# A nanobody against an Algoriphagus DUF2141 protein

The surface this nanobody covers on its target, a DUF2141 domain-containing protein from Algoriphagus, consists of exposed β-strands, a short helix and a loop rich in glycine and aspartate. Every structure and outcome here comes from prediction, with no binding measured.

Target: MKFILITLLAAVLSLKDSPQTLVNLNVLNIKANKGIIQVLIFKSQDGFPEDIDKAVKSLSIPVKNFSASVVIEDLSPGKYAVSLFHDEDGDGKLKKNSVGLPIERYGFSNNPTLFFGPPSFSKCAFSVGSSPVLIEISLK

Starting nanobody: QVQLVESGGGLVQPGRSLRLSCAASGYTFEINWMAWYRQAPGKQRELVASIVTEDNTYYADSVKGRFTISRDNGKNTVYLQMNSLKPEDTAVYYCNVALRRYWGQGTQVTVSS

In silico complex, binder last:
Amino acid sequence: MKFILITLLAAVLSLKDSPQTLVNLNVLNIKANKGIIQVLIFKSQDGFPEDIDKAVKSLSIPVKNFSASVVIEDLSPGKYAVSLFHDEDGDGKLKKNSVGLPIERYGFSNNPTLFFGPPSFSKCAFSVGSSPVLIEISLK
Amino acid sequence: QVQLVESGGGLVQPGRSLRLSCAASGYTFEINWMAWYRQAPGKQRELVASIVTEDNTYYADSVKGRFTISRDNGKNTVYLQMNSLKPEDTAVYYCNVALRRYWGQGTQVTVSS
């Protein structure tokens, strides 16, 4: 918490000297203190939520002390959606059972309720503009 | 704009060592995935090792204890130290950055007597 608050304050001060759009991503409900949070950022429904080739950005955040957070820079203004999963062993793959359902824990921006399959881009979309944005995603 | 250049492949005898290097340009190394994959003839490309930080590494079971992945952020370079090489390690080795998004051209490793 303390480092996140310091980072956020520093990012706000930096906006006065440089026109940047900042997204502060916090991953919640981390149950294992190991591995990596693999993050994909999309700008449309195309390929959302899993097609890496259609993502506009990817990040790999180490889990430390049951925590993972990052400041995402260099996103142009627009609508975006985030999908992520907890890659506990670091192999870069979302493990699924024989029916195609995820075994590893995952999440999406706006924390949508999931009924049938993955959520739509529109349910997960958030706006990036001139002001910093805080996105909190809870692993399910 | 992202360029990945592998080096260090070659022909070696079983039991010998090679060190692969991959220099990256046009890419910010911080908080991101770096990995080595390999593809043997007639097989799918498989993950060999990955690294995000020195505390967050992964190795395929077939290479654990023999291969070591490391990175030098000051040089934008990732390495694969391959010890005790076996004929089964023969493959084209590919450098990967950003979780399968950016790939190098590959470097051939051939282990044969």

Numbering is sequential along each chain, not by an antibody scheme. Initially, the binder's CDR3 lies against target I52 and S58, while CDR2 reaches target I36, P62 and the G90–G92 loop. Each mutant is made from, and compared with, the best design so far, called the incumbent.

## Y58D and L99Y

The mutant with Y to D at position 58 and L to Y at 99 shows greatly reduced predicted binding. Binder Y58 normally rests on target G90 and D91, and binder L99 on target Q38, I52 and G92. No reliable complex emerges, though an aspartate near target D91 could be repelled.

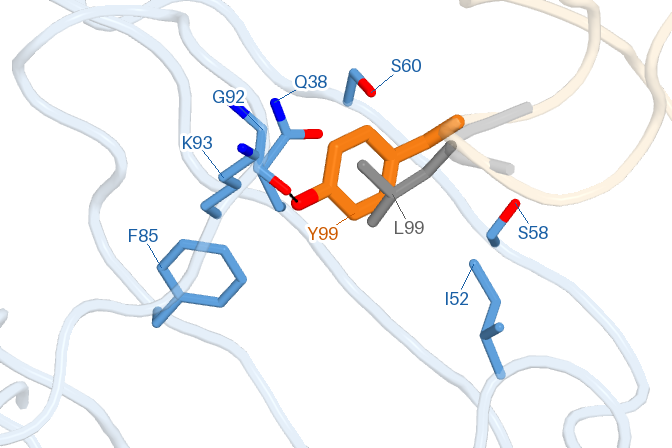
L to Y at position 99 near target Q38, I52 and G92, with the old side chain gray, the new one orange and target residues blue. Throughout, dashed lines are the polar contacts of just the one model drawn; the text follows the consensus of the predictions, so the two can differ.

## F29D, N56Y, R100G and R101K

With F to D at position 29, N to Y at 56, R to G at 100 and R to K at 101, the nanobody is predicted to bind more tightly. In CDR1, D29 forms a salt bridge with target K57. Binder Y56 extends to target P62 and hydrogen-bonds to the backbone of target V63. These gains may outweigh what CDR3 gives up, including a hydrogen bond to target G92. All four replacements carry forward.

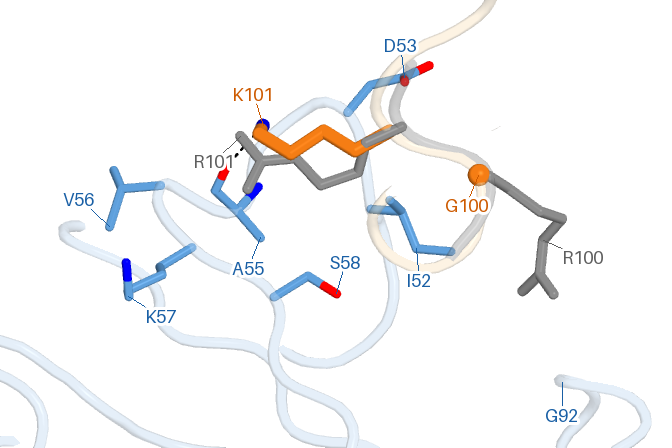
R to G at position 100 and R to K at 101, near target I52, A55 and K57.

## N32I and L99T

Here N to I at position 32 and L to T at 99 sharply lower predicted binding, leaving the docking uncertain. Isoleucine cannot reproduce the hydrogen bond from binder N32 to the target's S60 backbone, and threonine offers target I52 less nonpolar surface. Either could matter.

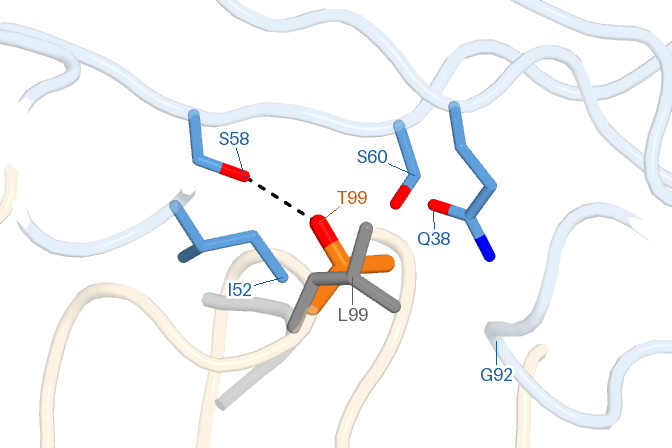
L to T at position 99, near target Q38, I52 and G92.

## I31T, Y56T, A98Q and L99Y

Under I to T at position 31, Y to T at 56, A to Q at 98 and L to Y at 99, the modelled interface weakens. Binder Y99 reaches additional target residues, including L40 and F85, and binder Q98 packs against target S58. However, binder T56 trades target G35 and V63 for a hydrogen bond to K64, and binder W33 leaves target D91 and G92. A farther-reaching side chain does not guarantee a better design.

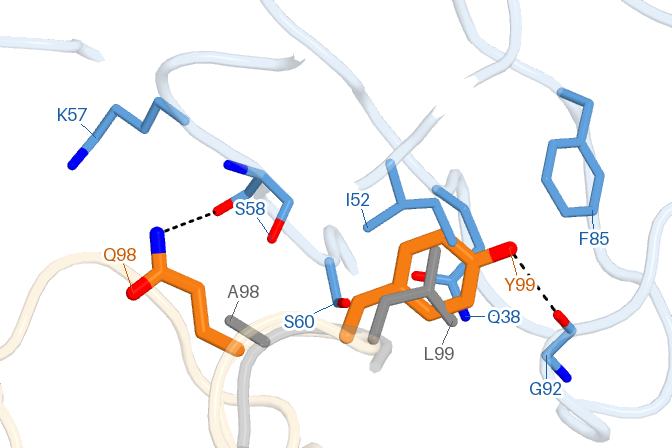
A to Q at position 98 and L to Y at 99, near target Q38, S58 and F85.

## I31L, S50G, Y56F and L99F

Compared with the incumbent, I to L at position 31, S to G at 50, Y to F at 56 and L to F at 99 produce much looser predicted binding. There is no dependable structure to inspect, but two hydroxyls disappear from CDR2, where S50 and Y56 bond to the target backbone at G90 and V63.

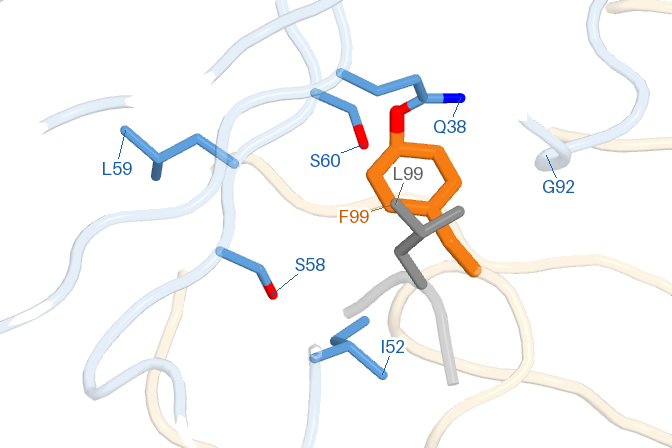
L to F at position 99, near target Q38, I52 and S58.

## S50T, L99I and K101S

For S to T at position 50, L to I at 99 and K to S at 101, the predicted result is a loss. Binder T50 keeps its bond to target G90, but binder I99 and S101 no longer pack against target I52. The nanobody shifts, and its W33 leaves target G90 and D91, which new CDR1 contacts apparently fail to offset.

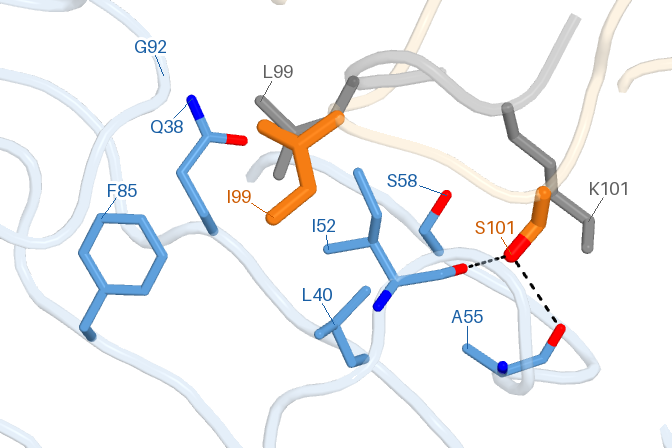
L to I at position 99 and K to S at 101, near target L40, I52 and A55.

## I31G and Y56I

The mutant with I to G at position 31 and Y to I at 56 shows improved predicted binding. Binder I31 has no lasting contact, whereas G31 makes a backbone-to-backbone hydrogen bond with target S60, perhaps through glycine's flexibility. Binder I56 gives up target G35 and V63 but keeps nonpolar packing on I36 and P62. The binder's L99 backbone also bonds to target S58. This mutant becomes the incumbent.

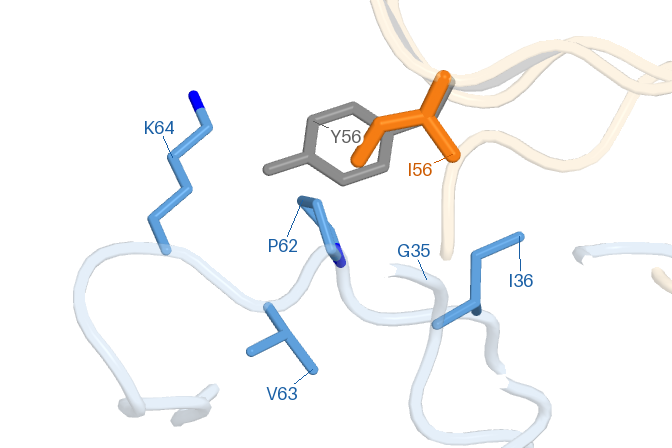
Y to I at position 56, near target I36, P62 and V63.

## G31D and Y58T

With G to D at position 31 and Y to T at 58, the nanobody is expected to bind more loosely. The backbone bond to target S60 disappears, and the shorter binder T58 touches target G90 but no longer D91. Both losses plausibly contribute.

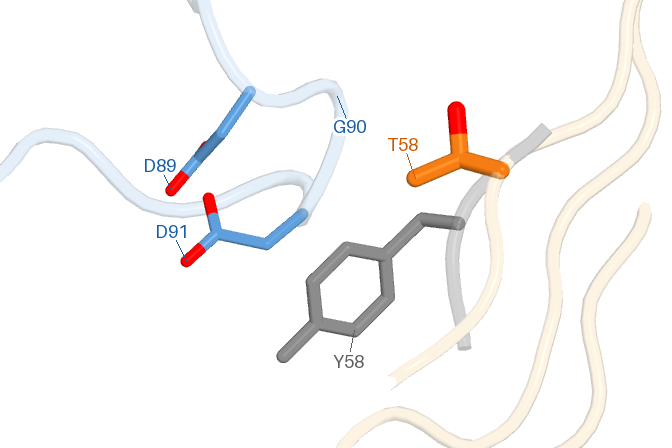
Y to T at position 58, beside target D89, G90 and D91.

## T53P and G100D

Here T to P at position 53 and G to D at 100 lower predicted binding. Their own contacts change little: binder P53 still meets target P62, and binder D100 only grazes target I52. The cost may be indirect, since binder V52 loses target P62 and binder I56 loses target I36.

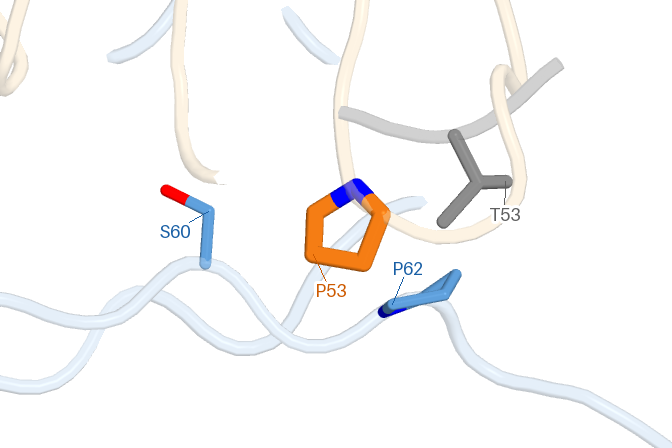
T to P at position 53 near target S60 and P62, with the old binder laid onto the new pose.

## W33A, S50Y, T53V and Y58D

Under W to A at position 33, S to Y at 50, T to V at 53 and Y to D at 58, the modelled interface becomes far weaker, with no credible placement. Binder W33 spans target I36, S60, G90 and G92, a reach alanine cannot match. All three binder side chains touching target G90 change at once, so the blame cannot be divided.

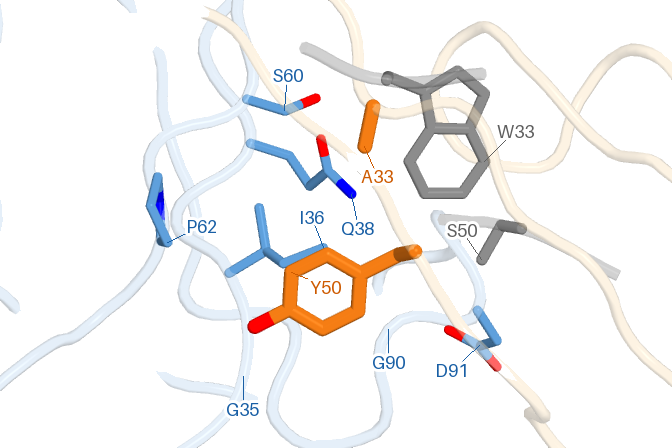
W to A at position 33 and S to Y at 50, near target I36, S60 and G90.

## N32D and Y58G

Relative to the incumbent, N to D at position 32 and Y to G at 58 produce much looser predicted binding and an unresolved complex. Binder N32 only brushes target S60 here, so removing the ring that covers target G90 and D91 seems the likelier cause.

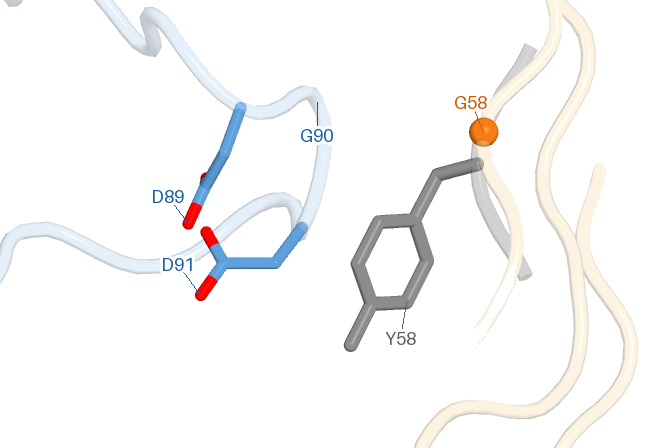
Y to G at position 58, beside target D89, G90 and D91.

## N32R, V52I, A98P and L99I

For N to R at position 32, V to I at 52, A to P at 98 and L to I at 99, the predicted result is a large loss, without a trustworthy pose. Proline might distort the CDR3 backbone just where binder L99 bonds to target S58, but the other replacements could also contribute.

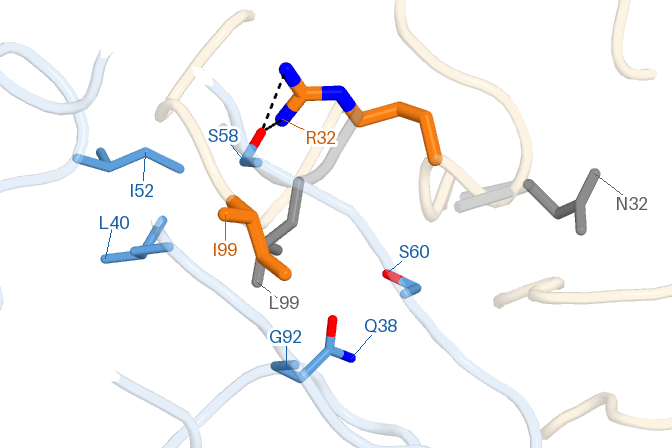
N to R at position 32 and L to I at 99, near target Q38, S58 and S60.

## G31L, S50N and V52K

The mutant with G to L at position 31, S to N at 50 and V to K at 52 shows greatly reduced predicted binding. Its placement is uncertain. Lysine would put a charge where binder V52 meets nonpolar target I36 and P62, and the other replacements may disturb bonds to target S60 and G90.

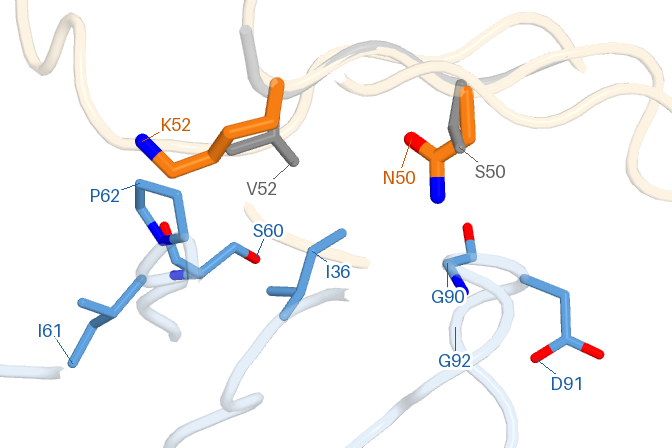
S to N at position 50 and V to K at 52 near target I36, P62 and G90, with the mutant laid onto the earlier design's pose.

## G31Y, W33Y and G100K

With G to Y at position 31, W to Y at 33 and G to K at 100, the nanobody is a looser predicted binder. Binder Y31 loses the backbone bond to target S60, and binder Y33 keeps only S60 of tryptophan's partners. A hydrogen bond from binder K100 to target G92 and a salt bridge from binder E54 to target K64 apparently do not compensate.

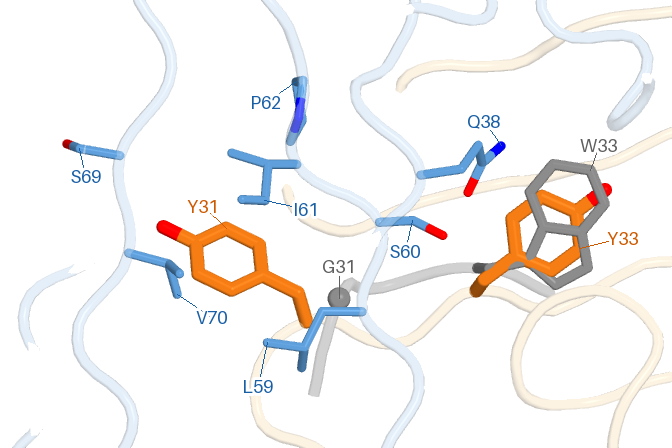
G to Y at position 31 and W to Y at 33, near target Q38, S60 and P62.

## D29E, E30S and K101I

Here D to E at position 29, E to S at 30 and K to I at 101 raise predicted binding. In the incumbent, the salt bridge to target K57 comes from binder E30 rather than D29. The longer E29 takes it over, despite lying near the like charge of target D74. Binder I101 trades hydrogen bonds for packing on target A55, K57 and S58, and removes a positive charge near K57, which may help. Binder N32 gains contacts with target S58 and L59. All three replacements are kept.

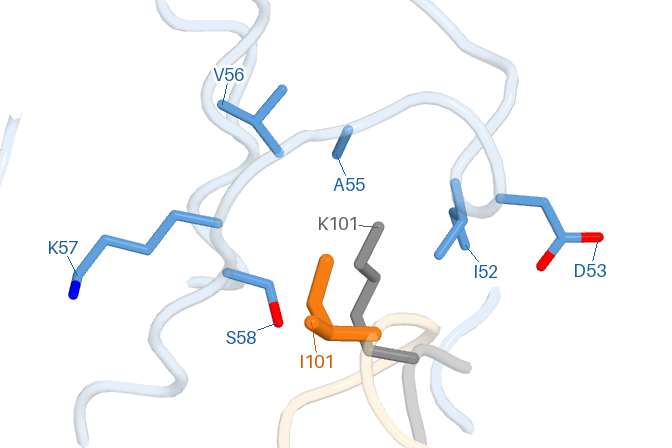
K to I at position 101, near target A55, K57 and S58.

## V52M, I56M and Y58T

Under V to M at position 52, I to M at 56 and Y to T at 58, the modelled interface weakens greatly and no clear pose remains. Flexible methionines may fit target I36 and P62 less well, while threonine again removes the ring over the target's loop.

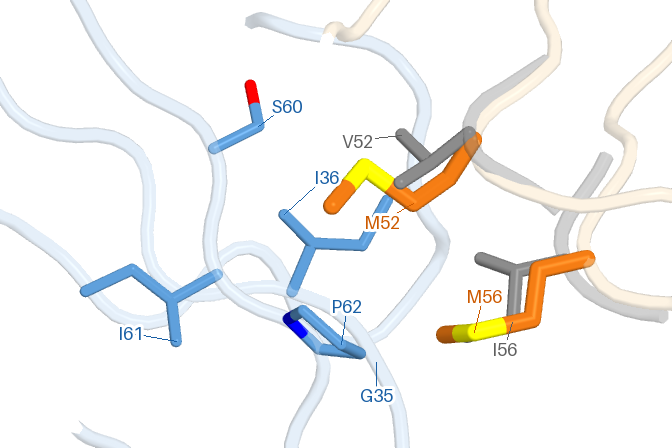
V to M at position 52 and I to M at 56, near target I36 and P62.

## Y58V and A98P

Compared with the incumbent, Y to V at position 58 and A to P at 98 produce far looser predicted binding, with uncertain docking. Reduced cover of target G90 and D91, or a constrained CDR3 backbone beside target S58, could be responsible.

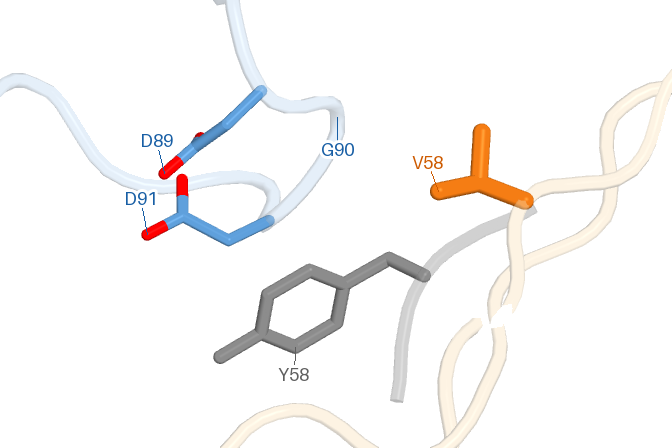
Y to V at position 58, beside target D89, G90 and D91.

## What the target wants from a binder

The best design carries E29, S30, G31, I56, G100 and I101. It is predicted to bind far better than the starting nanobody, through a confidently modelled interface.

Final nanobody: QVQLVESGGGLVQPGRSLRLSCAASGYTESGNWMAWYRQAPGKQRELVASIVTEDITYYADSVKGRFTISRDNGKNTVYLQMNSLKPEDTAVYYCNVALGIYWGQGTQVTVSS

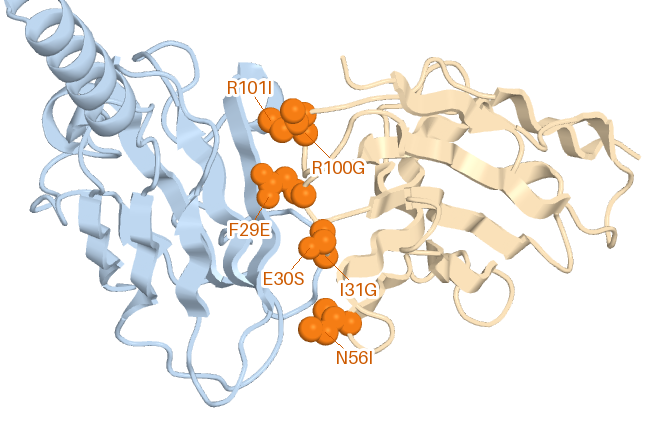
The final complex, with the target pale blue, the binder pale orange and side chains that differ from the start as orange spheres.

Because replacements always come in groups, each positional preference is an inference. The predictions favor covering the target's G90–G92 loop with the binder's aromatic W33 and Y58, supported by framework L47 and a hydrogen bond from the small S50. They favor compact nonpolar side chains, binder V52 and I56, on target I36 and P62, and leucine at binder position 99 against target Q38, I52 and G92.

Along the target's K57–S60 strand, they favor an acidic CDR1 residue facing K57, glycine at binder position 31, asparagine at 32 to bond with the target backbone, and isoleucine at 101. They disfavor shrinking binder W33 or Y58, exchanging L99, and placing proline at 98, since every mutant containing such a replacement falls behind its incumbent.